# Side-chain replacements in a minibinder against YxiE

The target, universal stress protein YxiE: MAIKTKKILVPLDGSKNSIRGLDMAIHLARQSQGVIVALSVKSVPGIYAIHPLGFLDFNSTKEMKKTLDDAKLRAAKKGIKLITKAVSGDPGYDIARFANNKKNKIDLVVIGARGRSSAKELFLGSVSNYVLHKSKKPVLIVK

The starting design, a 75-residue minibinder: MTIRWKISLKSGGKTISFIPEVEDDTLTIIVKLPDDDDDDDDDDNYIEVKLSAKDDKVETSRGNMTIIAELLEEE

Here is the predicted structure of the unmutated complex.
């Protein structure tokens, strides 16, 4: 039995690792003649959720839009349609929730997992591990 | 230069095959194939596979999941 790969969810945060996931998804979509849903989740710490407007960063929102626009261009250069989605919340939870929501019809989740560790303690591994454990859809993590 | 691997994943009588192309000489993936019929239990049904252009074939398994990856030569 072949698993469908017509609609591929790709979480993006602008890092080189997330782009590696996007590139893998583009390759798979070319083979399946599928489309990509690029999802960007702006992380909002729980303690700041009480102040919904106090944590909106217009520069971060513009960078999220640029990331999604660049991804759309990158997929289009390979002949692949890319649908953009942006939400605020918890990256692991919201990625898994998006994939598990039957209305979104996601067939496969592709995540680039390894970030270049520099001064930041980015837990892209933590996000990918959460999605790996909570997704009800096939997950491909590219390290 | 792109490198192609043929990857076949087998779990519980179900198989997925795909041929990723990457520009690196290595590829590390983690794959989960949830089976709604086999919904289980908390059983984490995923597997990590490390591929290198120096290896012609890699076969690994965890539980009832088997991954076979073969390096495809340009022909």
């Amino acid at each position: 039995m072949a698993i469908k790969t017509k609609k591929i969810l790709v979480p993006l945060d602008g890092s080189k690792n997330s782009i590696r996931g996007l590139d893998m998804a583009i390759h798979l979509a070319r083979q399946s003649q599928g489309v990509i849903v690029a999802l960007s989740v702006k992380s909002v710490p729980g303690i700041y959720a009480i102040h919904p407007l106090g944590f909106l960063d217009f520069n971060s929102t513009k960078e999220m839009k640029k990331t999604l626009d660049d991804a759309k261009l990158r997929a289009a250069k390979k002949g692949i349609k890319l649908i953009t989605k942006a939400v605020s919340g918890d990256p692991g939870y919201d990625i898994a929730r998006f994939a598990n929501n039957k209305k979104n019809k996601i067939d496969l989740v592709v995540i680039g997992a390894r970030g270049r560790s520099s001064a930041k303690e980015l837990f892209l591994g933590s996000v990918s591990n959460y999605v790996l454990h909570k997704s009800k859809k096939p997950v491909l993590i590219v390290k | 230069m792109t490198i192609r691997w043929k990857i076949s994943l087998k779990s519980g009588g179900k198989t997925i095959s795909f041929i990723p192309e990457v520009e690196d000489d290595t590829l590390t993936i983690i794959v989960k194939l949830p089976d709604d019929d086999d919904d289980d239990d908390d059983d984490d049904n995923y597997i990590e596979v490390k591929l290198s252009a120096k290896d012609d074939k890699v076969e690994t398994s965890r539980g009832n999941m088997t991954i076979i990856a073969e390096l495809l030569e340009e022909e």

The site centred on the target's C-terminal strand, Val139 to Val142, and the final Lys143. Around it lay the target's N-terminus, a helix bearing Met24, His27, Leu28 and Gln31, and another bearing Leu132 and His133. The binder's third strand paired with the C-terminal strand, while its second reached the N-terminus and the Met24 helix.

Every structure and binding outcome described here was computed, not measured. Each step began from the working design, the best so far, and was compared with it.

## Step 1: Ile19→Val + Glu21→Pro + Ile68→Thr

In the binder's second strand, Ile19 hydrogen-bonded through its backbone to target His27, and Glu21 lay against the same histidine. Ile68 had no lasting target contact. The variant's predicted engagement with the target faded, and it was set aside.

Val19 kept the bond, Pro21 rested on target Asp23, and binder Thr15 lost its backbone bond to target Met1. No single replacement could be blamed.

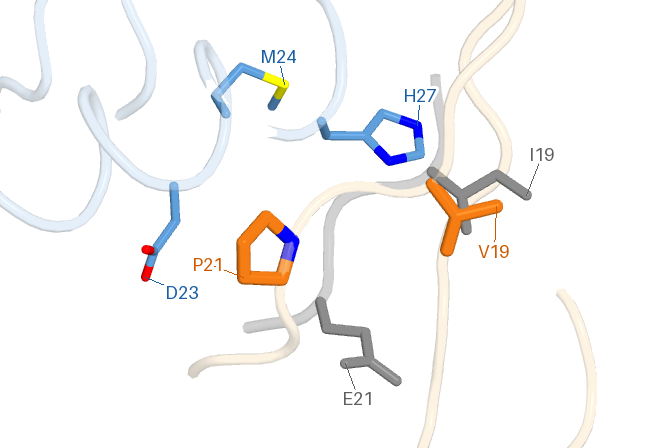
Ile19→Val + Glu21→Pro near target Asp23, Met24 and His27, with the old binder laid onto the new pose, old side chains gray, new ones orange and target residues blue. Here and below, any dashes link polar atoms that lie close in one sampled model; the description keeps to bonds found in a majority of the models.

## Step 2: Pro20→Ala + Glu21→Tyr + Leu51→Ile

Binder Pro20 rested on target Met24 and Glu21 on His27, while Leu51 made no steady contact. Bearing these replacements, the binder was predicted to bind much less strongly.

No reliable complex emerged. Alanine may have covered Met24 too poorly, though the other changes could also have contributed.

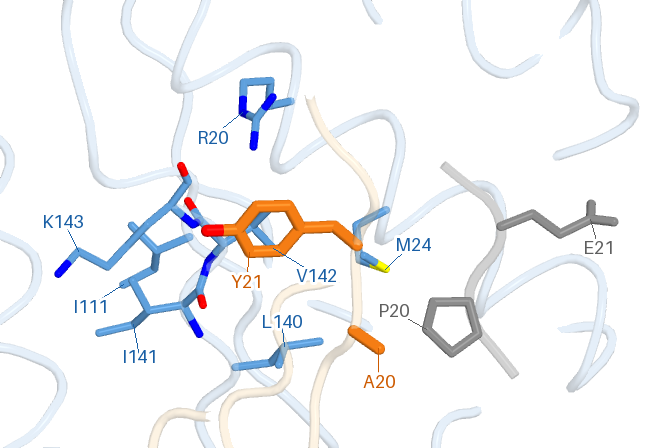
Pro20→Ala + Glu21→Tyr laid onto the earlier pose, near target Arg20, Met24 and Leu140 to Lys143.

## Step 3: Ile16→Leu

Binder Ile16, in the second strand, packed against target Ile3. The leucine form was predicted to perform better and became the working design.

Leu16 only grazed target Ile3 and Thr5, so the contacts did not explain the gain.

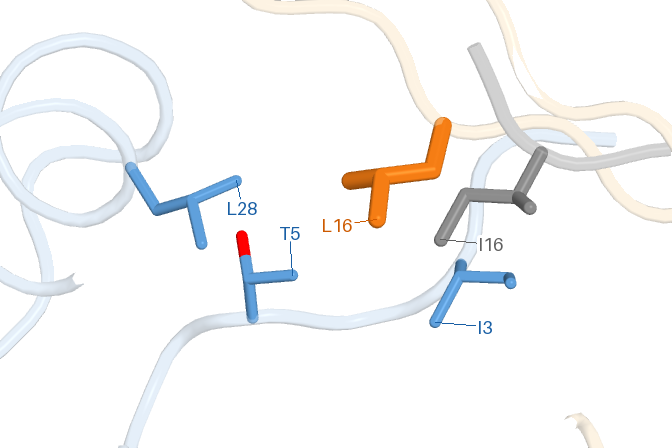
Ile16→Leu with target Ile3, Thr5 and Leu28.

## Step 4: Leu27→Pro

Binder Leu27, in the third strand, leaned on target Met24. Carrying proline there, the binder was expected to bind far worse.

The model could not place it with confidence. Proline lacks an amide hydrogen and restricts the backbone, so it probably distorted the strand that paired with the target.

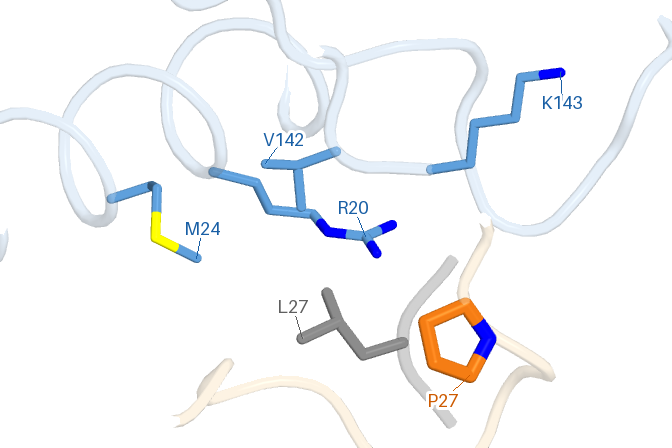
Leu27→Pro with target Arg20, Met24, Val142 and Lys143.

## Step 5: Lys32→Leu

The side chain of binder Lys32 lay along target Leu132 and hydrogen-bonded to the backbone of Leu132 and Ser135. Its own backbone paired with target Val139. The variant's predicted engagement fell sharply.

No dependable pose remained. Lysine's amino group can satisfy exposed carbonyls at the end of a helix, and leucine's inability to do so was a likely cause.

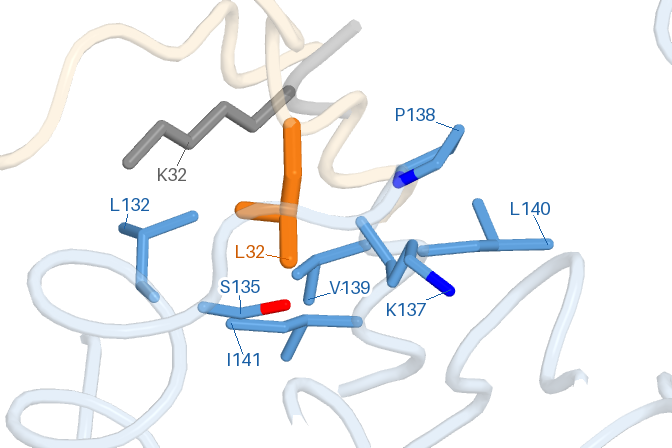
Lys32→Leu laid onto the earlier pose, near target Leu132, Ser135 and Val139.

## Step 6: Leu16→Asp

Binder Leu16 brushed target Ile3 and Thr5. With aspartate, the binder was computed to bind far less strongly.

Its placement became uncertain. A carboxylate is costly to shield from water and aspartate favors strands poorly, which may explain why isoleucine and leucine both suited this position better.

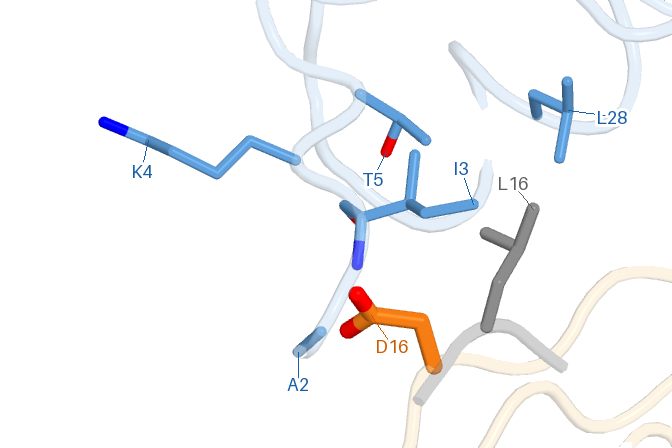
Leu16→Asp with target Ala2 to Thr5 and Leu28.

## Step 7: Pro20→Val + Glu21→Pro + Tyr46→Ile

Binder Pro20 touched target Met24, and Glu21 both packed against His27 and bonded to it through the backbone. Tyr46, in the fourth strand, rested on target Leu132. This form outperformed the working design in prediction and replaced it.

Each new side chain kept its predecessor's packing partner, although the bond from position 21 disappeared. Binder Ile30 gained contact with target Leu122, and binder Glu48 bonded to that leucine's backbone. Valine and isoleucine favor strands and may have steadied the sheet, but the credit could not be divided. Pro21, also present in step 1, was evidently acceptable in this company.

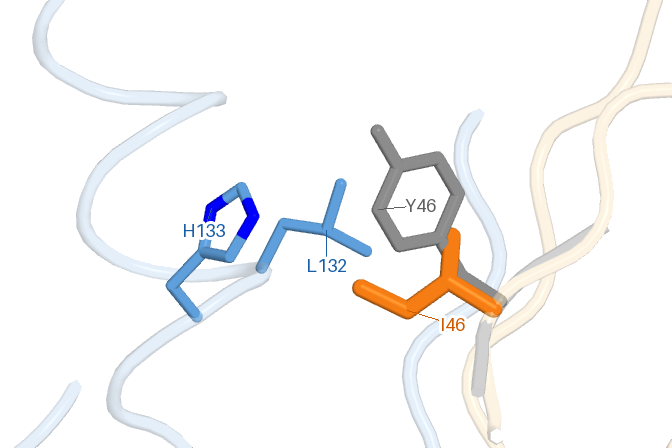
Tyr46→Ile with target Leu132 and His133.

## Step 8: Met1→Ser + Thr15→Val

Binder Met1 had no persistent contact, while Thr15 paired its backbone with target Met1 and Ile3. Carrying both replacements, the binder was predicted to bind better, and it became the working design.

Ser1 stayed free of the target and Val15 kept the pairing. Binder Ile30 and Glu48 exchanged their Leu122 contacts for target Lys143, through packing and a salt bridge respectively. Valine may have firmed up the strand, though neither replacement was tested alone.

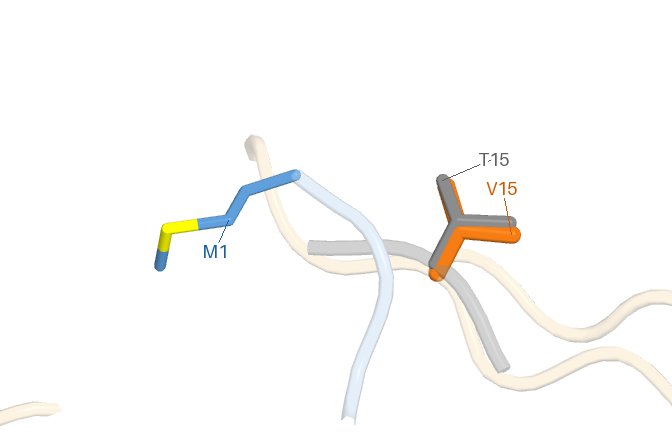
Thr15→Val with target Met1.

## Step 9: Ile19→Val

The backbone of binder Ile19 now hydrogen-bonded to target Gln31. The variant's predicted engagement remained about steady, so the working design stood.

Val19 kept the bond, as would be expected of a main-chain contact. A new salt bridge from binder Asp38 to target Lys136 brought no clear benefit.

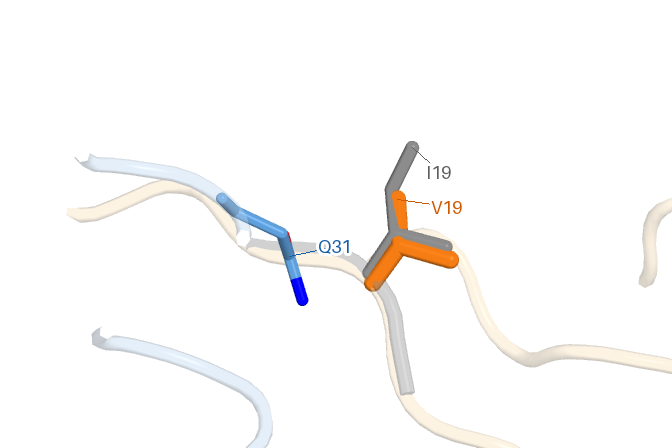
Ile19→Val with target Gln31.

## Step 10: Ile19→Val + Lys50→Thr

Binder Ile19 bonded to target Gln31, and Lys50, in the fourth strand, had no stable partner on the target. Predicted binding strength was essentially unchanged, and the pair was not kept.

The Gln31 bond persisted, and binder Ile30 shifted its packing from target Lys143 to Ile141. Thr50 stayed clear of the target, which probably explained its tolerance.

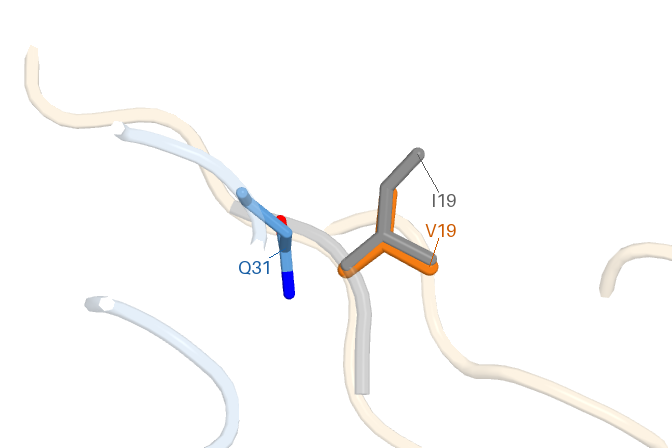
Ile19→Val with target Gln31.

## Step 11: Gly13→Ser + Ile19→Val

Binder Gly13, in a loop, made a backbone bond with target Met1, and Ile19 made its bond to Gln31. This form was modelled on a par with the working design and was not adopted.

Both bonds survived, presumably because neither needed a particular side chain. Binder Ile30 added contact with target Ile141.

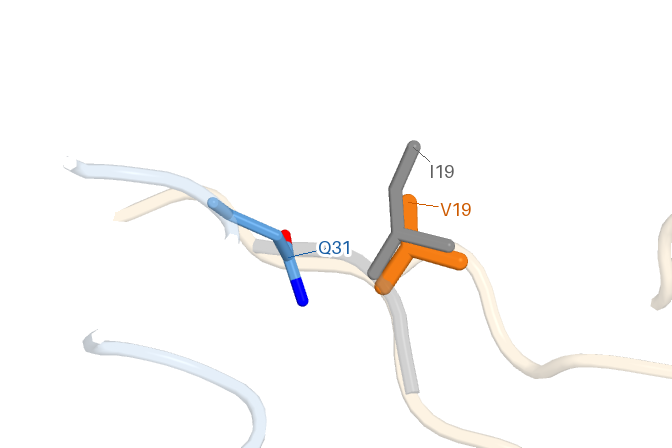
Ile19→Val beside target Gln31.

## Step 12: Val20→His + Leu27→Tyr + Lys32→Leu

Binder Val20 covered target Met24, and Leu27 skimmed Val142. Lys32 packed on target Leu132, bonded to the backbone of Leu132 and His133, and paired with Val139. Carrying these replacements, the binder was expected to bind far worse.

No credible pose was found. Lys32→Leu alone had done comparable damage in step 5, so little could be learned about the two aromatic residues.

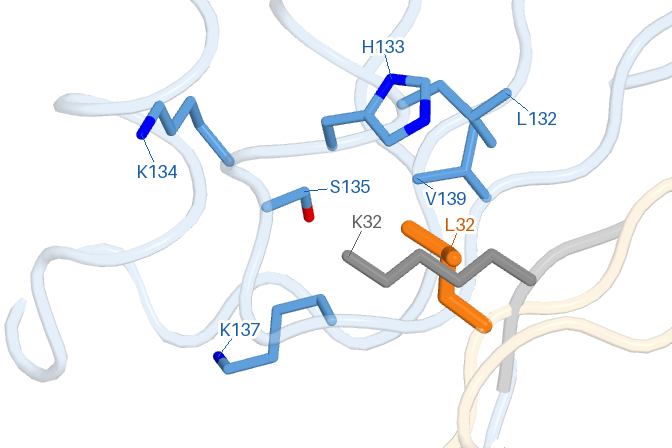
Lys32→Leu with target Leu132 to Ser135, Lys137 and Val139.

## Step 13: Ser11→Leu

Binder Ser11, in the first strand, had no regular contact with the target. The variant's predicted engagement weakened.

Leu11 made no steady contact either, leaving the loss unexplained by the interface.

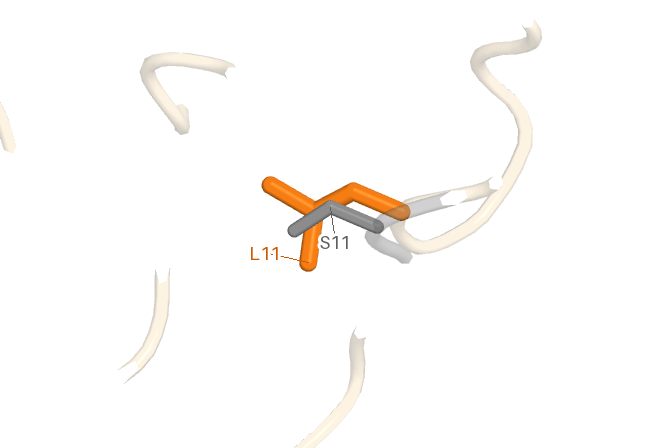
Ser11→Leu, with no target residue close enough to be drawn.

## Step 14: Gly13→Ser + Lys14→Arg + Lys54→Thr

Binder Gly13 bonded to target Met1, Lys14 lay against target Ile3, and Lys54 sat in a loop without a steady partner. The binder bearing these replacements was predicted to bind less strongly.

Ser13 and Arg14 preserved the old contacts, so these offered no explanation. Because Ser13 had been tolerated in step 11, suspicion fell more on the other two replacements.

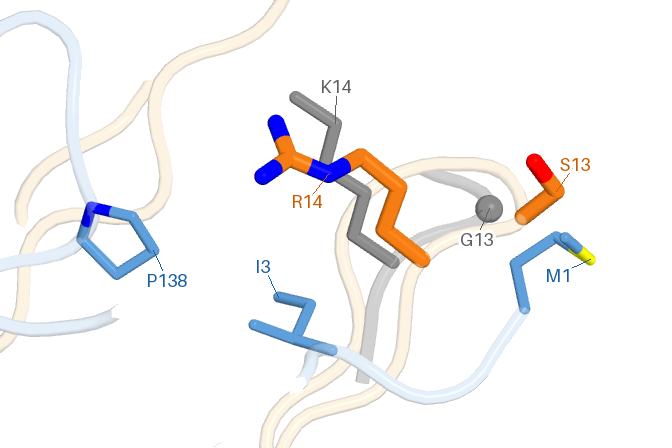
Gly13→Ser + Lys14→Arg with target Met1, Ile3 and Pro138.

## Step 15: Glu23→Asp + Ile30→Asn + Glu48→Leu

Binder Glu23 barely reached target His27. Ile30 nestled among target Leu124, Leu132 and Lys143 while pairing with Ile141, and Glu48 formed a salt bridge with Lys143. This form performed far worse in prediction.

Asp23 lost touch with the target. Asn30 kept the pairing, packed on Ile141 and hydrogen-bonded to Lys143, but left both leucines. Leu48 only brushed Lys143. Losing hydrophobic cover and a charge pair together probably outweighed the new bonds, which included one from the backbone of binder Ile19 to target His27.

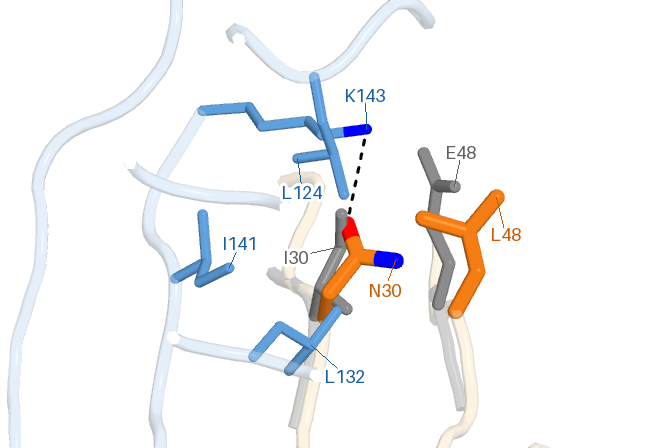
Ile30→Asn + Glu48→Leu with target Leu124, Leu132, Ile141 and Lys143.

## Step 16: Val20→Phe + Pro21→Asp

Binder Val20 and Pro21 rested on target Met24 and His27 respectively. With both replaced, the binder was predicted to bind far worse.

It had no well-defined pose. Phenylalanine may have crowded the helix, or aspartate may have covered His27 poorly.

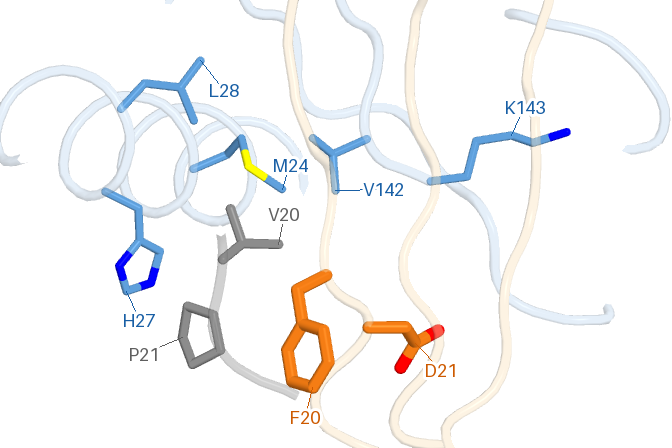
Val20→Phe + Pro21→Asp laid onto the earlier pose, near target Met24, His27 and Leu28.

## The final design and the target's preferences

The best design overall came from step 8: STIRWKISLKSGGKVLSFIVPVEDDTLTIIVKLPDDDDDDDDDDNIIEVKLSAKDDKVETSRGNMTIIAELLEEE

It carried Met1→Ser + Thr15→Val + Ile16→Leu + Pro20→Val + Glu21→Pro + Tyr46→Ile. It was predicted to bind far better than the starting design, with a confidently modelled interface.

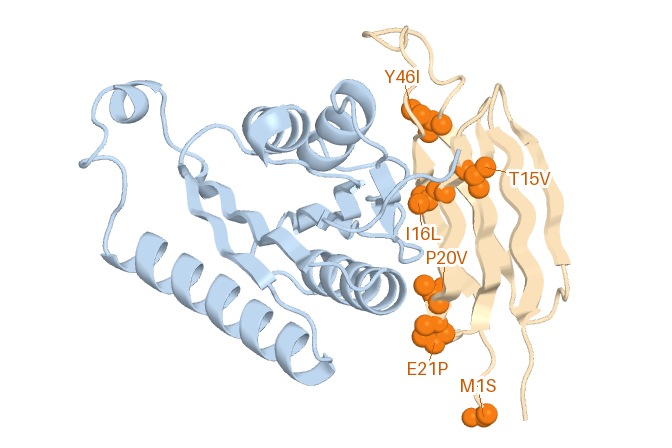
The whole final complex, with the target pale blue, the binder pale orange and side chains that differ from the start shown as orange spheres.

The predictions favored backbone pairing at both ends of the target: binder positions 13 and 15 with Met1 and Ile3, and positions 28, 30 and 32 with Lys143, Ile141 and Val139. Lysine at binder position 32 had the clearest support among polar residues, apparently because it bonded to the end of the Leu132 helix. Glutamate at 48 complemented target Lys143, though it was never tested alone.

Hydrophobic side chains supplied much of the rest. Binder Leu16 met target Ile3, Val20 met Met24, Pro21 met His27, and Ile30 and Ile46 met Leu132. Binder Phe18 and Ile29, never varied, covered target Leu140. Position 19 accepted isoleucine or valine.

The predictions argued against aspartate at binder position 16, proline at 27, and leucine at 11 or 32. On weaker evidence, drawn from combined replacements, they also disfavored a polar residue at 30, loss of the charge at 48, and either alanine or an aromatic ring at 20.